# Reshaping an antibody interface against KhpA

The target was the bacterial RNA-binding protein KhpA: MVELVEYIAKNLVENPQKVEITSVKEKDELRITLRVEQNDMGKVIGKQGKIAKAIRSILKAVSLKENIKVNLEIEEIK

The starting binder was an antibody Fv, numbered sequentially along each chain: VH: QVQLQQSGAELMKPGASVKISCKATGYNFPISYLAWVKQRPGHGLEWIGEILPLVSQANYNEKFKGKATFTADTSSNTAYMQLSSLTSEDSAVYYCARKSLSSIAYDYWGQGTTLTVSS VL: DIQMTQTTSSLSASLGDRVTISCRASQDIDDDLNWYQQKPDGTVKLLIYYADELESGVPSRFSGSGSGTDYSLTISNLEQEDIATYFCQQGESETITFGGGTKLEIK

A model of the two together, with the target as the first chain:
């Protein structure tokens, strides 16, 4: 799951070396935080959030098959 | 180079089943949705549905539920569509198409597979 | 389902012309509108995504516009290679739908 988010993000951004991913597993939920530099925020969110929605759709398809709840947060590196 | 190579033309009898393949090269096949599209003269393009190969999760157009079944083999990077209980209405050209991760549009299409169903 | 209507099924124009192909959705699709070119040999290419974004490698004489329910593809300085059928496609709903196509011929 984390590797999937990393792969997708690095294919979308201009600076893949600045892609950071952290995750926390609590009970039956995996919480993933994707961090990218400010200039790349638009590339992972997209116009009207459509790219972020597409990423979450992929994660939802995987989460249903693997029977694990996944939450994705997208943040800027500070 | 992204490429989608489809299997060859099929001539079938009514009532039979057929399986059309789409072999992908040049991209990460498991993590990209792959769609199937039907084209008949006078009916334009009809979206049949799509599959996420990584987990074989498919979304079907309601019109094609019970007609079309999608599978994918990530070891061979090949997607399949099976059409069952063929009728003359199934005669068409069928395309596979990859959904782009960056544009969320179908940026690469296979060459098409012609299916003819005749008695 | 969201119906996509291309009222003009066939269009004839001269080399060098500017042509506009229209596409109307039965409801607001929030700019989630793509344009495709299908050559006579059946080859399909993405031209425009998100209503107005030009796909990489597509000539700049192609442009997209519109919002809400009404969208357009414009081809300026028409060339012989632009003989094709053009389809719009919405991605807003779970079920993807295409317009009926507009066949472009050059006089």
């Amino acid at each position: 799951m984390v590797e999937l988010v990393e792969y997708i993000a690095k294919n979308l951004v201009e600076n893949p070396q600045k892609v950071e991913i952290t995750s926390v597993k609590e009970k039956d939920e995996l919480r993933i935080t994707l961090r990218v530099e400010q200039n790349d925020m638009g590339k992972v969110i997209g116009k009207q959030g459509k790219i972020a929605k597409a990423i979450r759709s992929i994660l939802k398809a995987v989460s249903l098959k693997e029977n694990i709840k996944v939450n994705l947060e997208i943040e800027e590196i500070k | 180079q992204v490429q989608l190579q489809q299997s060859g033309a099929e001539l079938m009898k009514p009532g039979a089943s057929v399986k059309i393949s789409c072999k992908a090269t040049g991209y990460n096949f498991p993590i990209s949705y792959l769609a199937w599209v039907k084209q008949r003269p006078g009916h334009g393009l009809e979206w049949i549905g799509e599959i996420l190969p990584l987990v074989s999760q498919a979304n079907y157009n309601e019109k094609f539920k019970g007609k079309a079944t999608f599978t994918a083999d990530t070891s061979s990077n090949t997607a399949y569509m099976q059409l069952s209980s063929l009728t003359s209405e199934d005669s068409a050209v069928y395309y596979c198409a990859r959904k782009s991760l960056s544009s969320i549009a179908y940026d690469y299409w296979g060459q098409g597979t012609t299916l003819t169903v005749s008695s | 389902d969201i119906q996509m209507t291309q009222t003009t099924s066939s269009l004839s124009a001269s080399l060098g012309d500017r042509v506009t192909i229209s596409c109307r959705a039965s409801q607001d699709i929030d700019d989630d509108l793509n344009w495709y070119q299908q050559k006579p040999d059946g080859t399909v290419k993405l031209l425009i995504y998100y209503a107005d974004e030009l796909e990489s490698g597509v000539p700049s004489r192609f442009s997209g516009s519109g919002s809400g329910t009404d969208y357009s593809l414009t081809i300026s300085n028409l060339e012989q290679e632009d003989i094709a059928t053009y389809f719009c496609q919405q991605g807003e709903s779970e079920t993807i739908t295409f317009g009926g196509g507009t066949k472009l011929e050059i006089k």

All structures and binding effects described here were computed, not measured.

## The tyrosines of CDR-H1 and CDR-L2

Trial 1 made the heavy-chain substitution H:Tyr33→Phe and the light-chain substitution L:Tyr50→Ile. H:Tyr33 had rested on Ile58, and L:Tyr50 on Lys47 and Lys50 (residues without a chain prefix are the target's). The variant was predicted to bind more tightly than the start and became the best design so far.

H:Phe33 touched Ser57 as well as Ile58, while L:Ile50 kept both lysine contacts and added a backbone hydrogen bond to Lys47. Elsewhere, H:Leu52 reached Ala61, and CDR-L1 gained hydrogen bonds to Gln48 and Lys50 but lost a salt bridge. Shedding a hydroxyl may have suited the nonpolar surface around Ile58, though this trial could not separate the two substitutions.

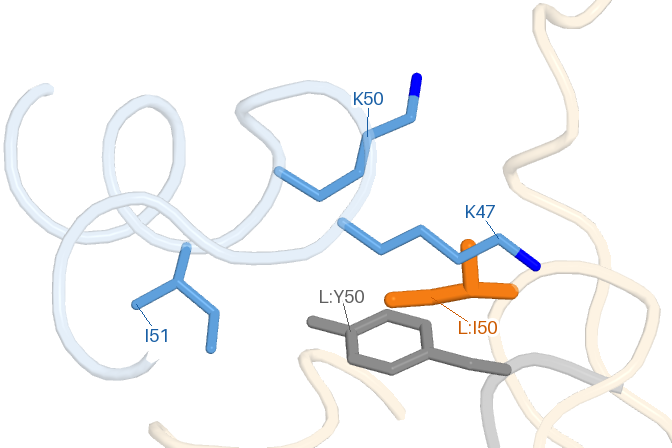
L:Tyr50→Ile, with the old side chain in gray, the new one in orange, and target Lys47, Lys50 and Ile51 in blue. Throughout, dashed lines are the polar contacts of just the one model drawn; the text follows the consensus of the predictions, so the two can differ.

Trial 2 combined H:Phe33→Glu, at the ring lying on Ser57 and Ile58, with H:Ser56→Asp, at a CDR-H2 residue that only grazed Lys65. Predicted affinity fell steeply, and both were discarded. H:Glu33 found no stable contact, H:Asp56 still only grazed Lys65, and H:Leu52 and H:Gln57 came away from Ala61. The likeliest cost was trading a ring for a carboxylate, which is expensive to strip of water beside a nonpolar surface.

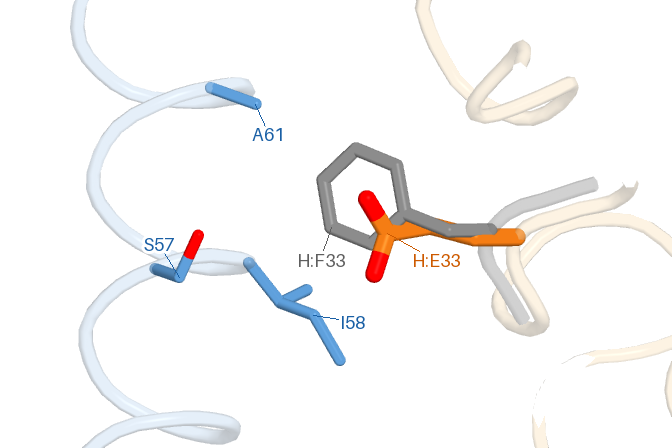
H:Phe33→Glu beside target Ser57, Ile58 and Ala61.

## The surface around Lys50, Lys53 and Ala54

Trial 3 made H:Ile104→Leu in CDR-H3, where isoleucine had lain against Lys50 and Ile51. Relative to the best design so far, modelled affinity decreased sharply, so isoleucine stayed. The leucine touched Lys50, Lys53 and Ala54, and L:Asp30 lost its hydrogen bond and salt bridge to Lys50, although L:Asp32 gained a bridge there. Since the two side chains are isomers, the result pointed to shape: moving the branch may have disturbed the neighboring light-chain contacts.

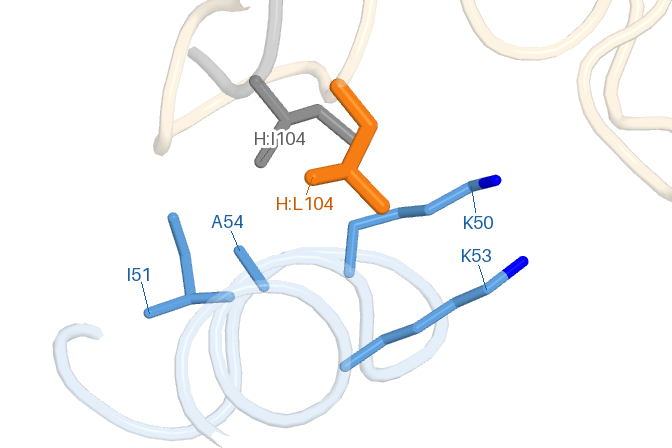
H:Ile104→Leu with target Lys50, Ile51, Lys53 and Ala54.

Trial 4 replaced the same isoleucine, on Lys50 and Ile51, through H:Ile104→Pro. The computed effect on binding was favorable, and proline was carried forward. It sat against Lys50 and Ala54, and L:Asp32 gained a salt bridge to Lys53. Leucine had also reached Ala54, so that contact alone was an unlikely explanation. Proline's compact ring restricts the backbone and may have steadied the loop without displacing L:Asp30.

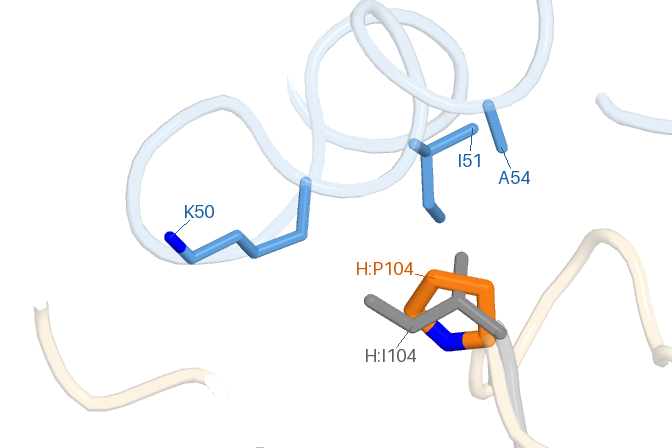
H:Ile104→Pro with target Lys50, Ile51 and Ala54.

Trial 5 turned to L:Glu92→Tyr in CDR-L3. The glutamate had formed salt bridges with Lys50 and Lys53, plus a backbone hydrogen bond to Lys53. The substitution tended to leave predicted binding alone and was not kept. Tyrosine preserved only the backbone bond. The bridges may have been worth little overall, as is common when charged groups can interact with water instead.

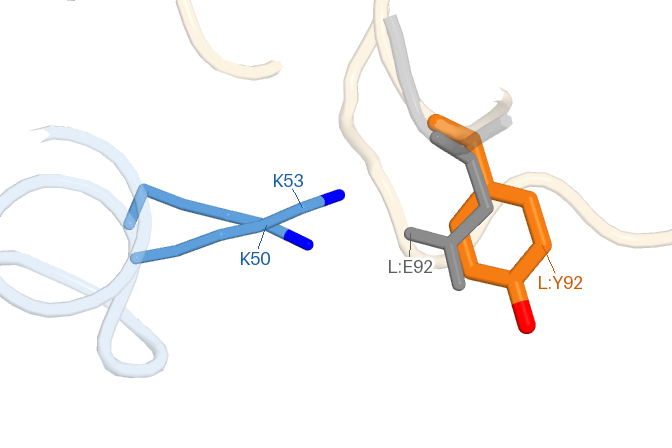
L:Glu92→Tyr near target Lys50 and Lys53.

Trial 6 paired H:Leu52→Val in CDR-H2 with H:Pro104→Trp. The leucine had touched Ile58 and Ala61, and the proline Lys50 and Ala54. In predicted binding, the variant fell far short of the best design so far and was dropped. It could not be placed on the target with confidence, so no contacts explained the loss. Tryptophan may have been too bulky, valine too short, or both.

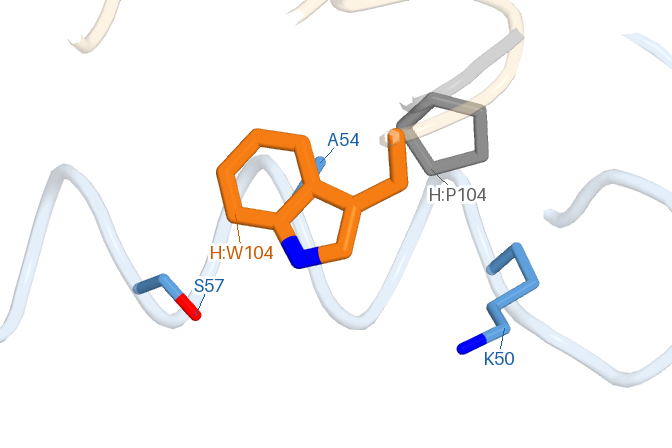
H:Pro104→Trp with target Lys50, Ala54 and Ser57.

## The nonpolar helical face and its borders

Trial 7 made H:Ser100→Asn and H:Leu101→Val in CDR-H3. The serine had no lasting target contact, while the leucine lay on Ala54 and Ile58. This variant was expected to bind more tightly than the best design so far, and both substitutions were kept.

H:Asn100 also lacked a lasting contact, H:Val101 merely brushed a nonpolar patch that included Leu12, Ala54 and Ile58, and H:Leu54 lost touch with Leu4. The contacts did not explain the gain, though a change in the loop's preferred shape was possible.

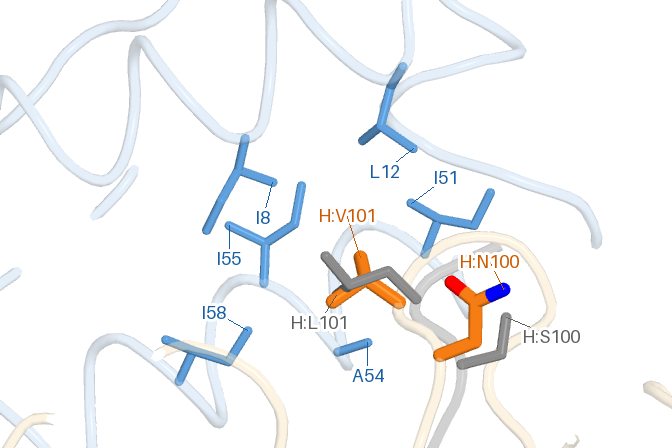
H:Leu101→Val and H:Ser100→Asn with target Ile8, Leu12, Ile51, Ala54, Ile55 and Ile58.

Trial 8 introduced H:Ser32→Leu at a CDR-H1 position that had made no consistent contact with the target. Predicted affinity rose, and the leucine joined the best design so far. It touched Ile58 only lightly, but H:Val101 now settled against Leu12, while L:Glu53 lost its salt bridge to Lys47. The benefit may have been indirect, with the larger nonpolar side chain supporting the neighboring loops.

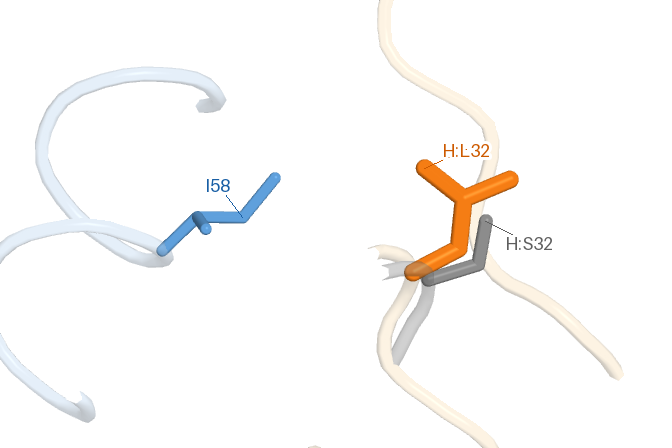
H:Ser32→Leu near target Ile58.

Trial 9 combined H:Val55→Glu in CDR-H2 with H:Ser102→Val in CDR-H3. H:Val55 had leaned on Val62 and Lys65, and H:Ser102 had skimmed Leu12 and Ile51. Against the best design so far, computed affinity decreased greatly, and neither was retained.

H:Glu55 kept the old contacts and added a backbone hydrogen bond to Lys65, but its negative charge lay close to Glu66. H:Val102 touched as little as serine had. Repulsion from Glu66, together with the cost of holding a charge against Val62, was the more plausible cause.

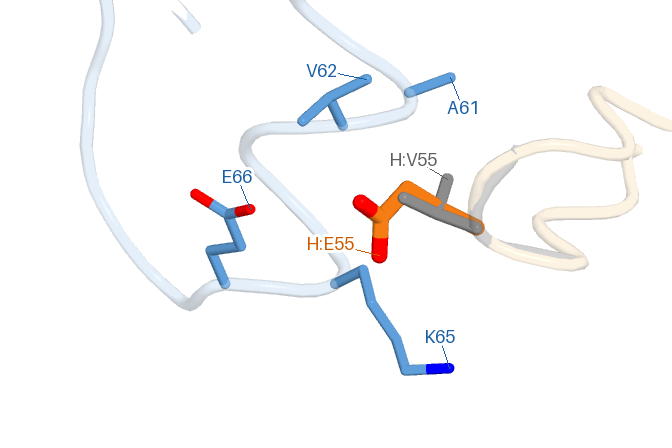
H:Val55→Glu among target Ala61, Val62, Lys65 and Glu66.

Trial 10 made H:Ile31→Trp in CDR-H1 and L:Glu92→Trp. The isoleucine had rested on Leu4 and Tyr7, and the glutamate had paired with Lys50 and Lys53. The predicted effect on binding was unfavorable, and the pair was set aside.

H:Trp31 met the same partners as before, whereas L:Trp92 hardly reached the lysines. Both L:Gly91 and position L:92 lost their backbone hydrogen bonds to Lys53. Tyrosine at L:92 had kept its backbone bond and been tolerated, so these bonds may have mattered more than the charge. Crowding at H:31 could also have contributed.

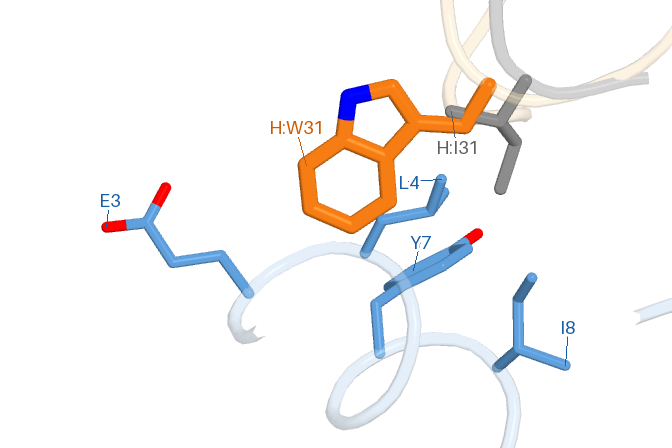
H:Ile31→Trp beside target Glu3, Leu4, Tyr7 and Ile8.

## The Lys47 loop and the patch beneath CDR-H3

Trial 11 restored two starting residues through H:Val101→Leu and L:Ile50→Tyr. The valine had touched Leu12, and the isoleucine had lain along Lys47 and Lys50 with a backbone hydrogen bond to Lys47. Modelled binding was far weaker than that of the best design so far, which stayed unchanged.

H:Leu101 spread across Ile8, Ala54, Ile55 and Ile58. L:Tyr50 exchanged the bond to Lys47 for one to the backbone of Ile51, and L:Glu53 lost contact with Lys47. Either crowding under CDR-H3 or a looser hold on Lys47 could have been responsible.

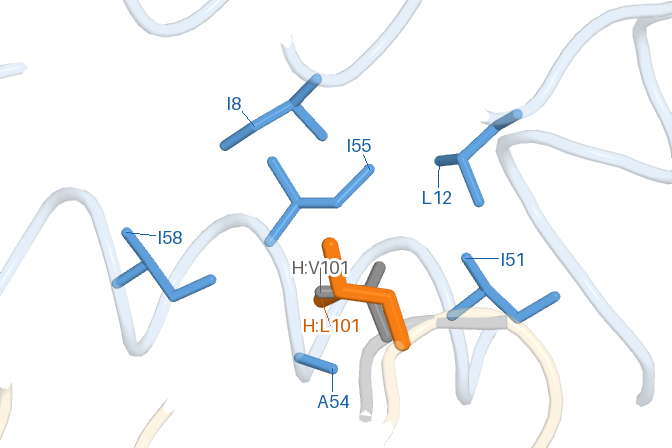
H:Val101→Leu facing target Ile8, Leu12, Ile51, Ala54, Ile55 and Ile58.

Trial 12 paired H:Leu54→Met in CDR-H2 with L:Asp31→Glu in CDR-L1. The leucine had touched Leu4, and the aspartate had hydrogen-bonded to Gln48. The variant was expected to bind about as tightly as the best design so far and was not adopted. Methionine reached Val62 as well as Leu4, and glutamate traded the Gln48 bond for a salt bridge with Lys47. Both preserved the chemical character of their positions, which may explain why so little changed.

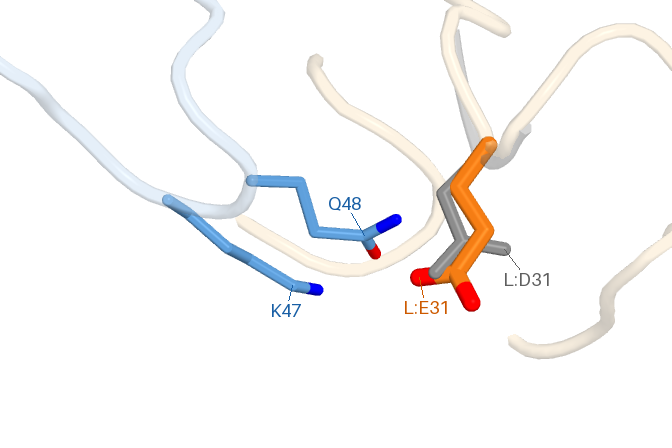
L:Asp31→Glu near target Lys47 and Gln48.

Trial 13 made H:Val101→Leu by itself, again replacing the valine that touched Leu12. Predicted affinity stayed about the same, and valine was retained. Leucine once more covered Ile8, Ala54, Ile55 and Ile58, and L:Glu53 regained its salt bridge to Lys47, yet the added contacts brought no evident benefit.

This single substitution helped interpret earlier pairs. The large loss in trial 11 probably came from L:Ile50→Tyr, alone or in combination with leucine, and the gain in trial 7 could not safely be credited to valine.

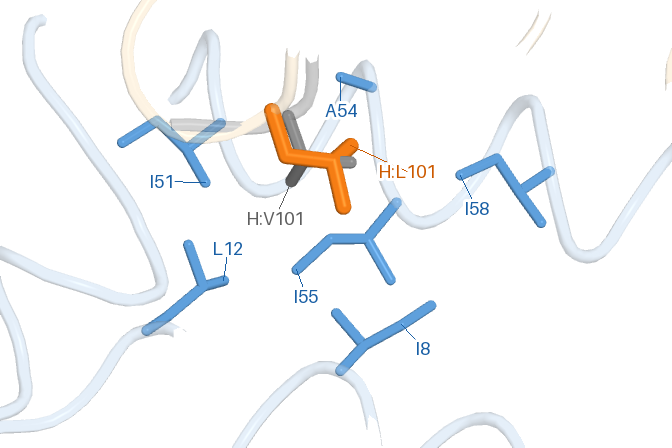
H:Val101→Leu with target Ile8, Leu12, Ile51, Ala54, Ile55 and Ile58.

## The heavy-chain contacts at Tyr7 and Ile58

Trial 14 made H:Asn28→Tyr in CDR-H1, where asparagine had both touched Tyr7 and hydrogen-bonded to it. Modelled affinity held near that of the best design so far, and asparagine stayed. The new ring lay against Tyr7 without the hydrogen bond, so aromatic contact may have roughly repaid the lost polar one.

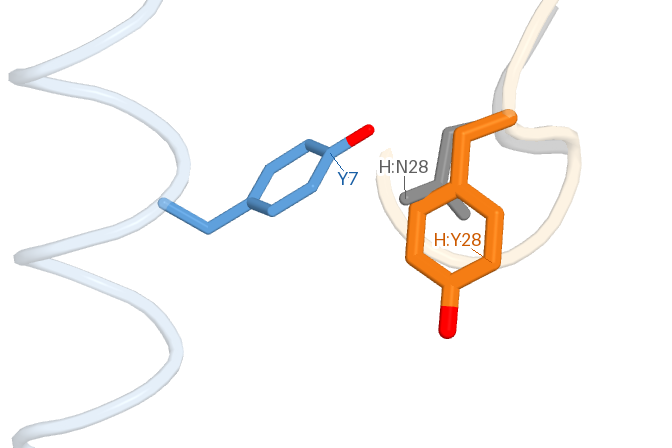
H:Asn28→Tyr beside target Tyr7.

Trial 15 combined H:Ile31→Met with H:Leu52→Asn. The isoleucine had contacted Leu4 and Tyr7, and the leucine Ile58 and Ala61. The computed effect on binding was strongly unfavorable, and both were rejected. Methionine kept the same partners, but asparagine held only Ala61. Putting a polar amide in place of a nonpolar contact with Ile58 was the likelier cause. That reading agreed with trial 6, although H:Leu52 was never changed alone.

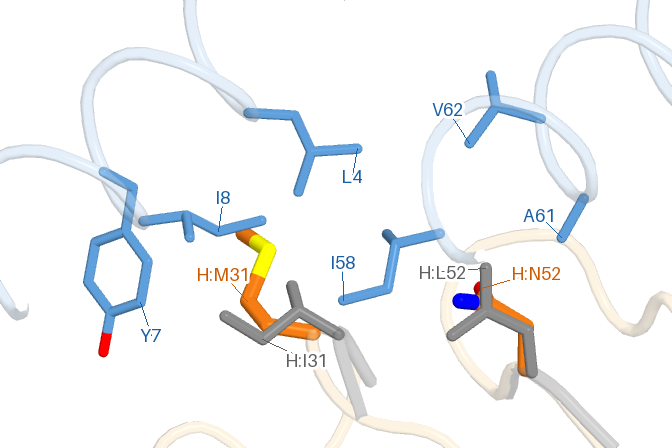
H:Ile31→Met and H:Leu52→Asn with target Leu4, Tyr7, Ile8, Ile58, Ala61 and Val62.

Trial 16 made H:Asn28→Phe, replacing the asparagine that lay against Tyr7 and hydrogen-bonded to it. This tended to leave predicted binding unchanged and was not carried forward. Like tyrosine, phenylalanine touched Tyr7 with no hydrogen bond, suggesting that the position accepted either an amide or a ring.

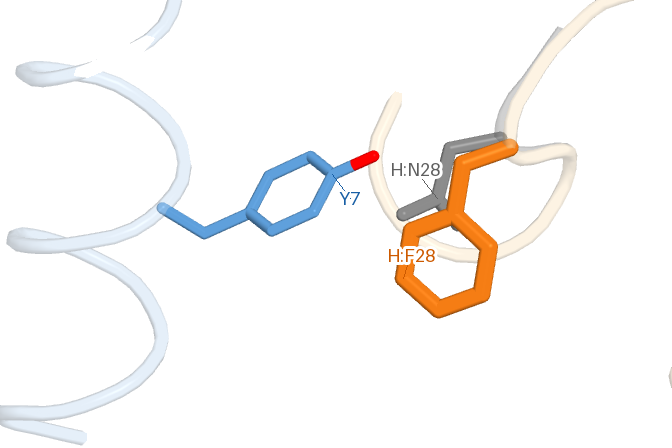
H:Asn28→Phe beside target Tyr7.

## The whole interface

The best design overall emerged from trial 8 and carried H:Ser32→Leu, H:Tyr33→Phe, H:Ser100→Asn, H:Leu101→Val, H:Ile104→Pro and L:Tyr50→Ile. It was predicted to bind far better than the start, with a confidently modelled interface.

Its sequence was: VH: QVQLQQSGAELMKPGASVKISCKATGYNFPILFLAWVKQRPGHGLEWIGEILPLVSQANYNEKFKGKATFTADTSSNTAYMQLSSLTSEDSAVYYCARKNVSSPAYDYWGQGTTLTVSS VL: DIQMTQTTSSLSASLGDRVTISCRASQDIDDDLNWYQQKPDGTVKLLIYIADELESGVPSRFSGSGSGTDYSLTISNLEQEDIATYFCQQGESETITFGGGTKLEIK

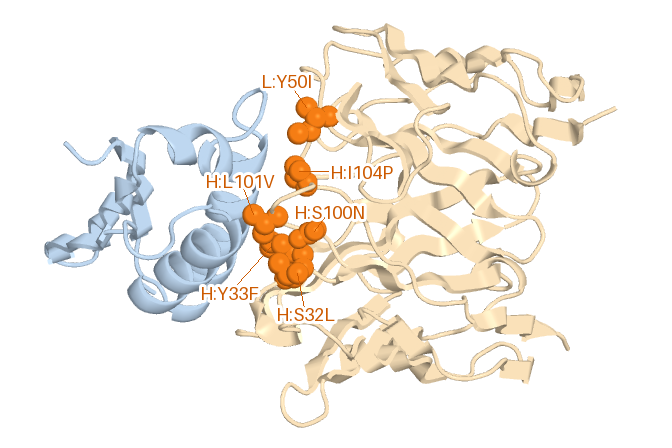
The final complex, with the target in pale blue, the binder in pale orange, and side chains that differ from the start as orange spheres.

The predictions favored a nonpolar heavy-chain surface over the target's helices: H:Phe33 and H:Leu52 on Ile58 and Ala61, H:Val55 on Val62, and H:Ile31 on Leu4 and Tyr7. Those preferences rested on paired substitutions. The gains isolated by single substitutions came from a compact proline at H:104 and a leucine at H:32.

On the light chain, the predictions favored isoleucine over tyrosine at L:50, amid acidic residues facing Lys47, Lys50 and Lys53. Backbone hydrogen bonds to these lysines appeared to matter more than individual salt bridges. There was room for tyrosine at L:92, an aromatic ring at H:28, and either valine or leucine at H:101.

The predictions went against variants with charged or polar replacements at H:33 or H:52 beside Ile58, an acid at H:55 near Glu66, leucine or tryptophan at H:104, or tryptophans at both H:31 and L:92. Additional contacts alone were no reliable sign of tighter predicted binding.